The target is a DUF4429 domain-containing protein from Nocardioides.

Target sequence: MARTQLVGTNGRIDFTLDGLTFRRTKSEAEARGVERLHDVRWAQIDGATVGSTSTGKPVVLVRVAAAPTDLAGRHDPHAVKLKRSMTDEATEFVALVNDEIATRRRWDEAAEA

Starting binder sequence: MNLSKEERKELVEETLKFLVGIFRETGDASLAYKAFEELEPFFNEAEQKYLGEMLEKRIKLYQ

Computed backbone of the complex, before any changes:
């Protein structure tokens, strides 16, 4: 039942009440120039998709508002690569993220004083 | 006297965290729903709908 975590080959994404948390090993964080633990709030997240690397591995791609650039694969701080066998898990996790965003947008649209 | 829109959103989010916390601490969805029912009078109809949807979603997710 632990669909709130997606553990990849170069990092992990945790689904939390406040947003998504990206976790990397020390060596991976140093290679990317990012922190080992990187939090993104739901309000900053525009969506998620499943893509593929050039070698056919699934990649979960999270689009963050005002993210600085179209970085290629390993340099994207909001991308996590997965084993080829994890396509279903990636699809389910992306669906979970996108459903959360849609629910929050409906609330934002319906909100009143 | 009146909370701003942002303050209301924060109150709603904190209430959701509280309700989800009851479920996560006890494993008992009925306790979380009972607490939600007792808090409903403090929220308007749209806020109640959001809290209910999100609480249900979190309970299903964490089971």
């Amino acid at each position: 039942m632990a669909r709130t975590q997606l553990v990849g080959t170069n990092g992990r994404i945790d689904f939390t009440l406040d947003g998504l948390t990206f976790r990397r090993t020390k060596s991976e964080a140093e290679a990317r120039g990012v922190e080992r633990l990187h939090d993104v709030r739901w309000a900053q997240i525009d969506g998620a998709t499943v893509g593929s690397t050039s070698t056919g591995k699934p990649v979960v791609l999270v689009r963050v508002a005002a993210a600085p650039t179209d970085l290629a694969g390993r340099h994207d701080p909001h991308a996590v690569k997965l084993k080829r066998s994890m396509t279903d898990e990636a699809t389910e996790f992306v669906a979970l993220v996108n459903d959360e965003i849609a629910t929050r947008r409906r609330w934002d649209e319906a909100a009143e004083a | 006297m009146n909370l701003s829109k942002e303050e209301r959103k924060e109150l709603v989010e904190e209430t959701l965290k509280f309700l989800v916390g009851i479920f996560r601490e006890t494993g008992d969805a009925s306790l979380a729903y009972k607490a939600f029912e007792e808090l409903e009078p403090f929220f308007n109809e749209a806020e109640q709908k959001y809290l209910g949807e999100m609480l249900e979603k979190r309970i299903k997710l964490y089971q």

All structures and effects described here are computed predictions, not measurements.

## Mutant 1: V12Y+A46W+M54N+R58N

In the starting binder, the first reference, Val12 rests against target Trp107, which Ala46 grazes, and Met54 contacts target Thr103. Binder Arg58 lies on target Leu17 and pairs with Glu100, close to the like charge of Arg104. Should these substitutions be adopted, the target is predicted to be held more weakly, so the reference stands. The mutant has no reliable binding pose, and the loss cannot be assigned to one position.

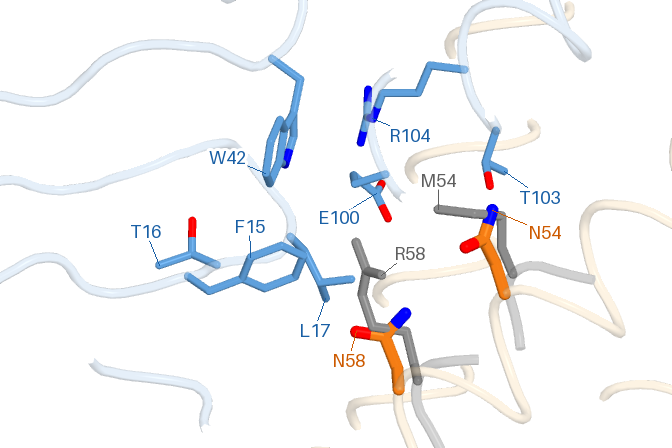
R58N and M54N near target Leu17, Glu100 and Thr103, with old side chains gray, new ones orange and target residues blue. The close-ups each come from a single predicted structure, whose polar contacts are dashed; the description keeps to bonds found in a majority of the models.

## Mutant 2: V20L+L61Y+Y62W

Binder Val20 contacts target Leu17, Leu61 sits against target Thr4, Phe15 and Leu96, and Tyr62 also meets Thr4. The computed change in binding is a decrease, and the set is dropped. The new side chains cannot be placed with confidence. All three are larger than those they replace, so crowding is one possible cause.

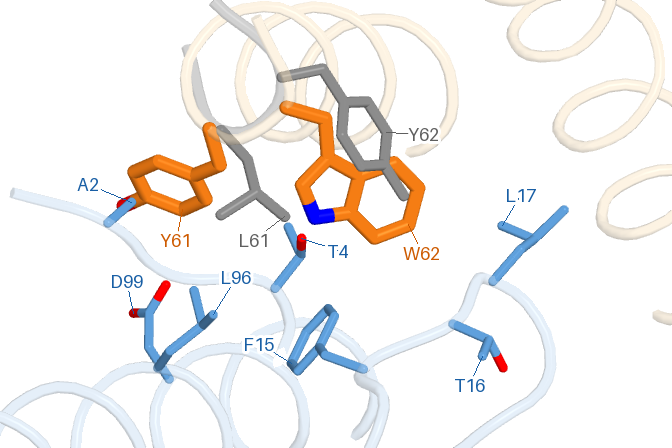
L61Y and Y62W beside target Thr4, Phe15 and Leu96.

## Mutant 3: K57E

Lys57, on binder helix 3, forms salt bridges with target Asp99 and Glu100 and a hydrogen bond to Thr103. Assuming the binder acquires K57E, the complex is expected to be far less stable, and lysine stays. No dependable pose emerges, but the reversal probably replaces attraction to two neighbouring carboxylates with repulsion.

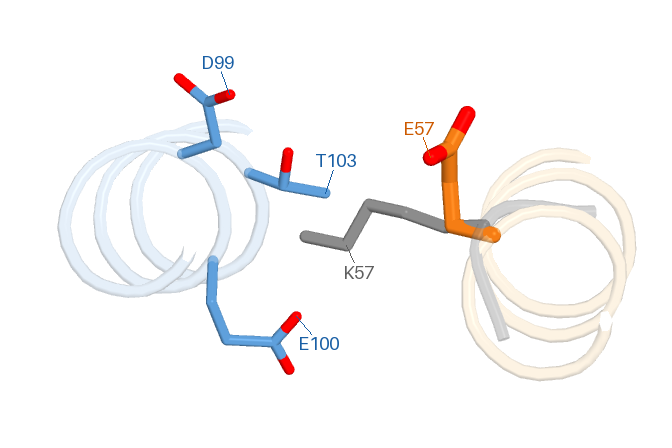
K57E with target Asp99, Glu100 and Thr103.

## Mutant 4: K5E+E53N+R58K+L61S

Binder Lys5 brushes the target's C-terminus, and Glu53 pairs with target Arg106. Arg58 reaches target Leu17 and Glu100, while Leu61 covers the target patch around Phe15. After these substitutions, the modelled binder holds on much more loosely than the reference does, and none is kept. The bound geometry is uncertain; losing a salt bridge and a hydrophobic contact together is a plausible explanation.

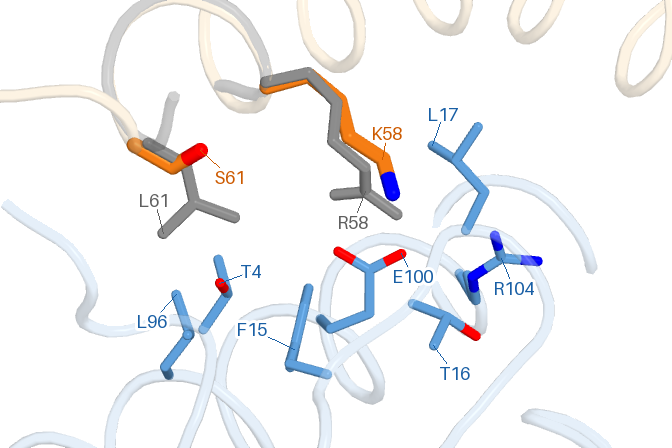
R58K and L61S, laid onto the reference pose, near target Phe15, Leu17, Leu96 and Glu100.

## Mutant 5: E37A

Glu37 lies on binder helix 2 and makes no stable contact with the target. In the E37A mutant, predicted recognition of the target is about the same, and the reference is retained. Ala37 also stays clear of the interface, which probably explains the tolerance. Elsewhere, binder Lys9 gains a salt bridge to target Glu112 without evident benefit.

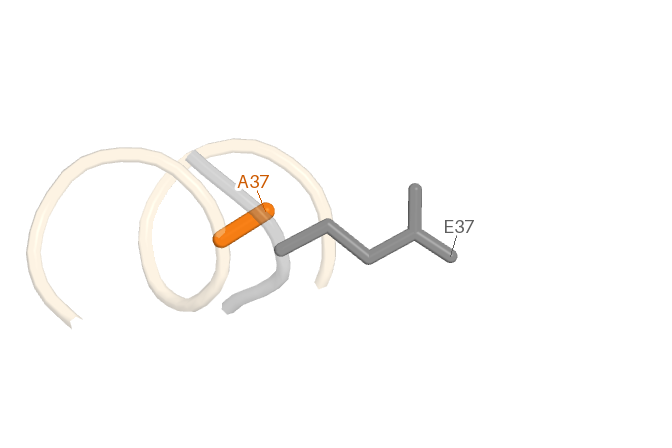
E37A, with no target residue near enough to show.

## Mutant 6: K9S+K17S+R58V+L61H

Binder Lys9, Lys17 and Arg58 pair with target Asp108, Asp18 and Glu100, respectively. The latter two binder residues also touch target Leu17, and Leu61 covers target Thr4, Phe15 and Leu96. Should this set be adopted, the predicted hold on the target is far weaker, so it is discarded. No trustworthy pose results. Removing three positive charges that face acidic partners probably contributes, as may the more polar residue at position 61.

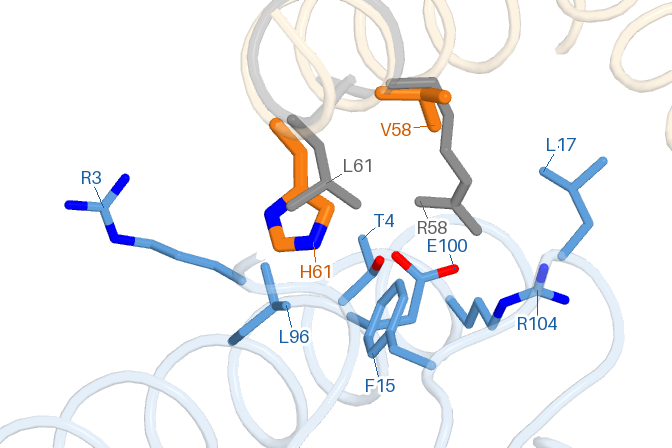
L61H and R58V, superimposed on the reference pose, near target Phe15, Leu17, Leu96 and Glu100.

## Mutant 7: E13Q+N44K+Y50W+E53Q

Binder Glu13 and Glu53 form salt bridges with target Arg104 and Arg106, respectively. Tyr50 lies against target Trp107, and the binder's loop residue Asn44 has no lasting partner. Computed binding shows a large decrease, leaving the reference in place. The complex cannot be modelled reliably. Neutralizing both glutamates is a likely cost, although it cannot be separated from the other changes.

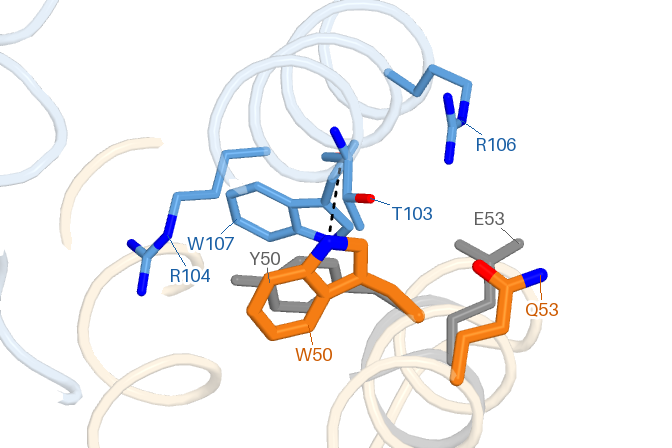
Y50W and E53Q facing target Thr103, Arg104, Arg106 and Trp107.

## Mutant 8: E14I+E40I+A46P

Glu14 on binder helix 1 and Glu40 on helix 2 lie outside the interface, while Ala46, early in helix 3, skims target Trp107. With these substitutions, the complex is predicted to be more stable, and the mutant becomes the reference. Neither isoleucine engages the target, and Pro46 touches Trp107 only lightly, so contacts do not explain the gain. An effect on the binder's own fold is possible, since proline often suits the first turn of a helix.

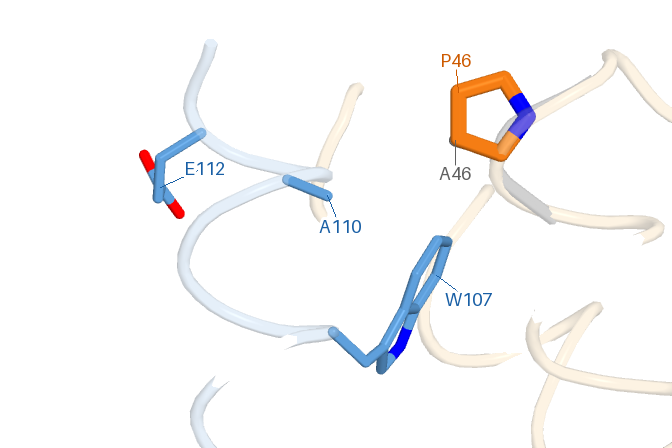
A46P near target Trp107, Ala110 and Glu112.

## Mutant 9: V12M

Val12, on binder helix 1, rests against target Trp107. After V12M, the binder is expected to grip the target more loosely than the reference does, so valine stays. Met12 makes no steady target contact. Binder Glu47 also leaves Trp107, while binder Lys49 and Glu53 gain contacts with it. This rearrangement suggests that compact valine fits beside the indole ring better than long, flexible methionine.

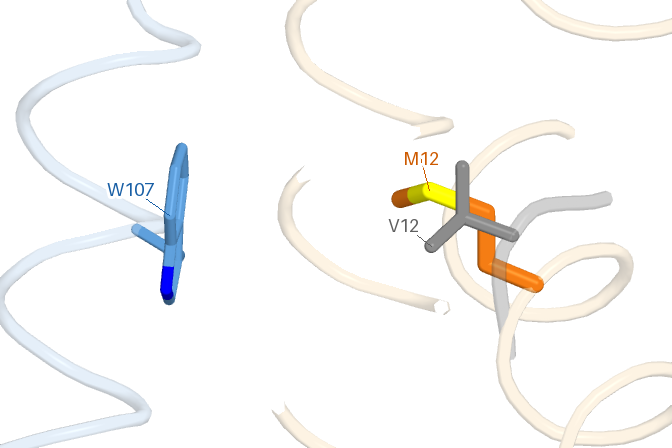
V12M beside target Trp107.

## Mutant 10: R58W

Binder Arg58 contacts target Leu17 and forms a salt bridge with Glu100, but sits near the positive Arg104. In the R58W mutant, predicted recognition is far better, and it becomes the reference. Trp58 spreads over target Phe15, Thr16, Leu17 and Glu100 and hydrogen-bonds to Glu100. Broader packing and relief of charge repulsion probably outweigh the lost salt bridge. The gain comes despite binder Lys17 no longer resting on target Leu17, and Lys57 losing its hydrogen bond to target Thr103.

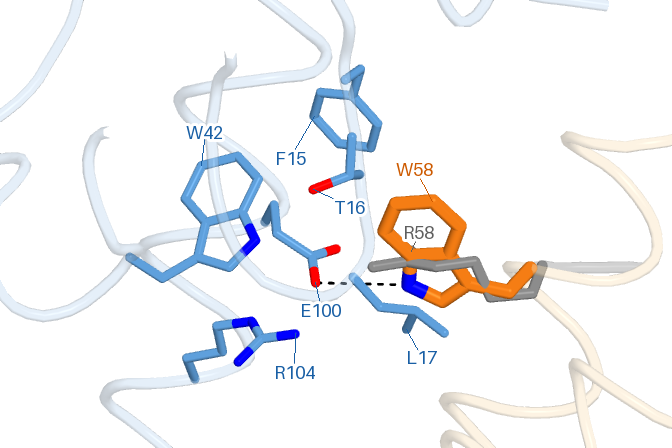
R58W among target Phe15, Thr16, Leu17, Glu100 and Arg104.

## Mutant 11: G52A

Gly52 sits in binder helix 3 without a target partner. The computed change in binding is essentially none, and the substitution is not carried forward. Ala52 likewise stays out of contact. Alanine generally favors helices more than glycine does, but no advantage is apparent here.

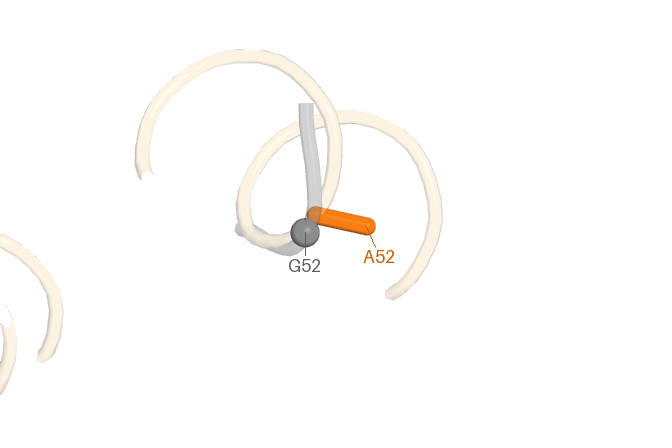
G52A, with no target residue within drawing range.

## Mutant 12: P46V+Y50V+M54N+K60I

On binder helix 3, Pro46 grazes target Trp107, Tyr50 lies against it, Met54 contacts target Glu100 and Thr103, and Lys60 has no steady partner. Assuming the binder acquires all four substitutions, the modelled complex is much less stable, and the reference stands.

Val46 meets target Ala110, Val50 still contacts Trp107, and Ile60 brushes target Arg3. Asn54 only skims Thr103 and Trp107, while binder Glu47 loses Trp107 and Trp58 loses its packing and hydrogen bond with Glu100. Smaller side chains at positions 50 and 54 may loosen the centre of the interface. M54N also appears in mutant 1, but neither mutant isolates it.

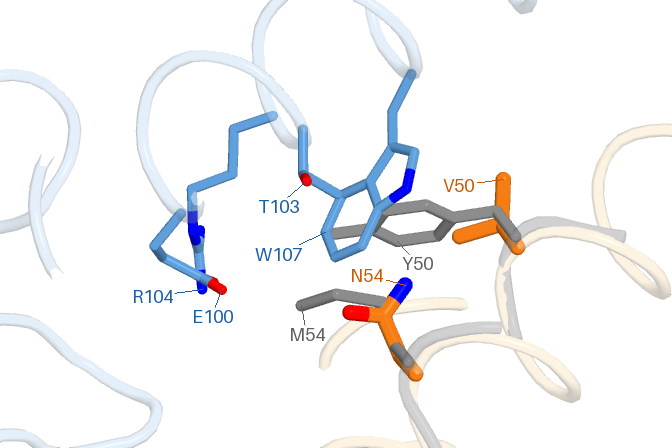
M54N and Y50V opposite target Glu100, Thr103, Arg104 and Trp107.

## Mutant 13: E6K+E38N+E56T

Glu6, Glu38 and Glu56, one on each binder helix, make no persistent target contacts. After these substitutions, the binder is predicted to hold on about as tightly as the reference, which is retained. The replacements also lack partners, suggesting that making the binder less negative away from the interface achieves little in itself.

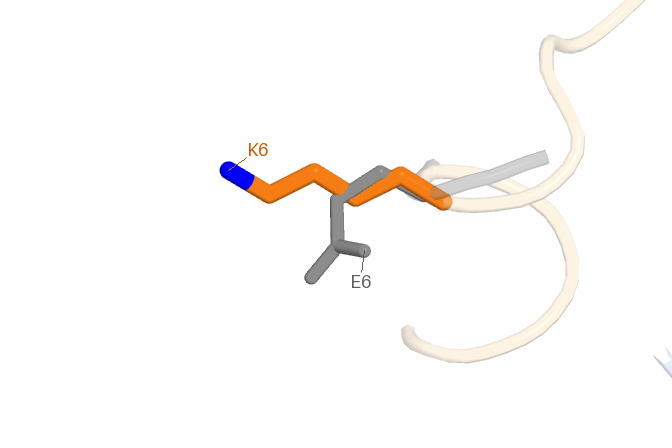
E6K, with no target residue close enough to appear.

## Mutant 14: K34E+E38N+F43M+Q48I

Binder Lys34 and Glu38 lie on helix 2, Phe43 in the following loop and Gln48 on helix 3, all without steady target contacts. In this mutant, computed recognition is better, and all four substitutions enter the reference. None of the new residues engages the target, and binder Glu6 now approaches the like-charged target Glu112. The contacts therefore leave the improvement unexplained.

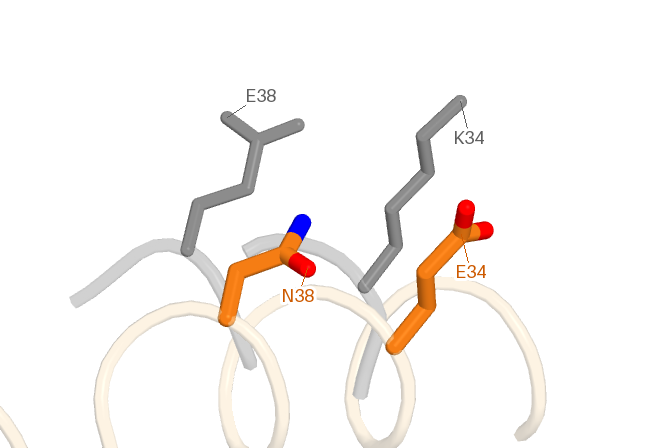
K34E and E38N, too far from the target for its residues to be drawn.

## Mutant 15: V20L+K57H+L61G+Y62Q

Binder Val20 contacts target Leu17, Lys57 bridges target Asp99 and Glu100, Leu61 covers target Phe15 and Leu96, and Tyr62 meets target Thr4. Should these substitutions be adopted, the target is expected to be held far more weakly, so they are dropped.

Leu20 keeps the Leu17 contact, but the other three now engage the target's N-terminus. His57 and Gln62 form backbone-mediated hydrogen bonds with target Arg3, Gly61 grazes it, and Gln62 also touches target Met1. Binder Trp58 trades packing on Glu100 for Arg3, Glu13 loses target Arg104, and Leu16 loses target Leu17. The new contacts apparently cannot replace the salt bridges and hydrophobic cover.

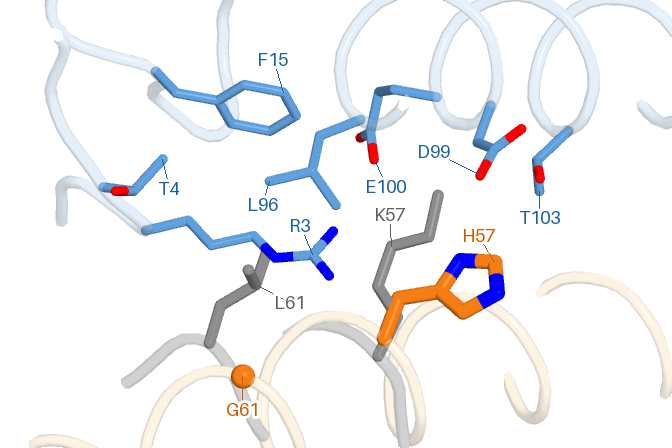
K57H and L61G near target Arg3, Phe15, Leu96, Asp99 and Glu100.

## Mutant 16: E37V+P46V+W58R

Binder Glu37 has no partner, Pro46 now rests on target Ala110, and Trp58 spans target Phe15 to Leu17 and Glu100. The predicted effect on binding is a large decrease, and the reference is kept. Val46 contacts target Trp107, Ala110 and Ala111, and helix 3 gains other contacts, but binder Lys5 and Lys9 lose interactions at the target's C-terminus. Arg58 regains its Glu100 salt bridge along with its proximity to target Arg104. Given mutant 10, removing tryptophan is probably the main cost.

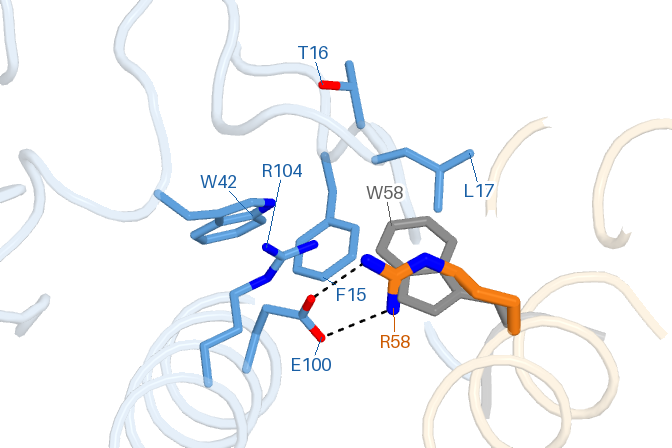
W58R with target Phe15, Thr16, Leu17, Glu100 and Arg104.

## Mutant 17: N38E+M43F+E56F+W58R

Binder Asn38, Met43 and Glu56 lie outside the interface, whereas Trp58 covers the site between target Phe15 and Glu100. Assuming the binder takes on this set, the computed complex is far less stable, and the reference remains. The first three replacements make no steady contact, and Arg58 again sits near target Arg104. Binder Lys57 regains its hydrogen bond to target Thr103, but loses its Glu100 salt bridge and approaches target Arg106. The shared reversion, W58R, is again the likeliest cause.

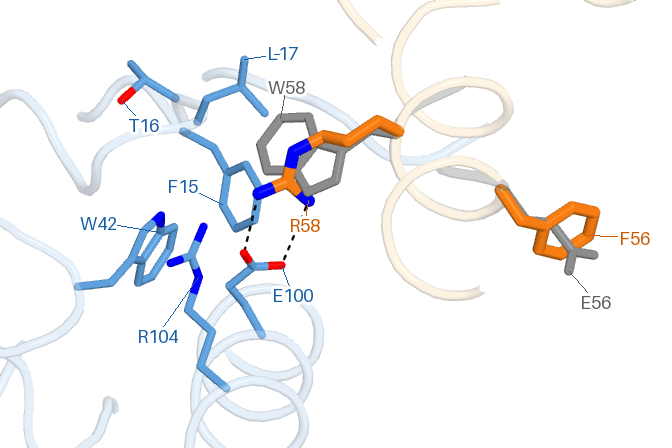
W58R and E56F, shown with target Phe15, Leu17, Glu100 and Arg104.

## Final design and target preferences

The best design is mutant 14, which carries E14I+K34E+E38N+E40I+F43M+A46P+Q48I+R58W relative to the start and is predicted to bind far better.

Final binder sequence: MNLSKEERKELVEITLKFLVGIFRETGDASLAYEAFENLIPFMNEPEIKYLGEMLEKWIKLYQ

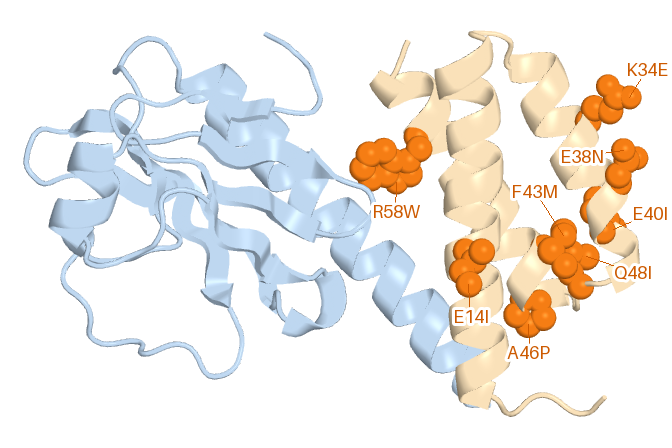
The final complex, with the target pale blue, the binder pale orange and side chains that differ from the start as orange spheres.

The predictions favor an interface carried by binder helices 1 and 3. The clearest preferences come from single substitutions: tryptophan at 58 to cover target Phe15 to Leu17 and hydrogen-bond to Glu100, positive lysine at 57 for target Asp99 and Glu100, and compact valine at 12 against target Trp107.

Combined substitutions give less direct support for keeping Tyr50, Met54 and Leu61 as packing side chains over target Trp107, Thr103 and the Phe15/Leu96 patch. They likewise favor binder Lys9 and Lys17 opposite target Asp108 and Asp18, and binder Glu13 and Glu53 opposite target Arg104 and Arg106. Changes away from the interface are often tolerated and sometimes accompany predicted gains. The predictions disfavor a negative charge at 57, arginine in place of tryptophan at 58, a longer side chain at 12, and sets that put small or polar residues at 54 or 61.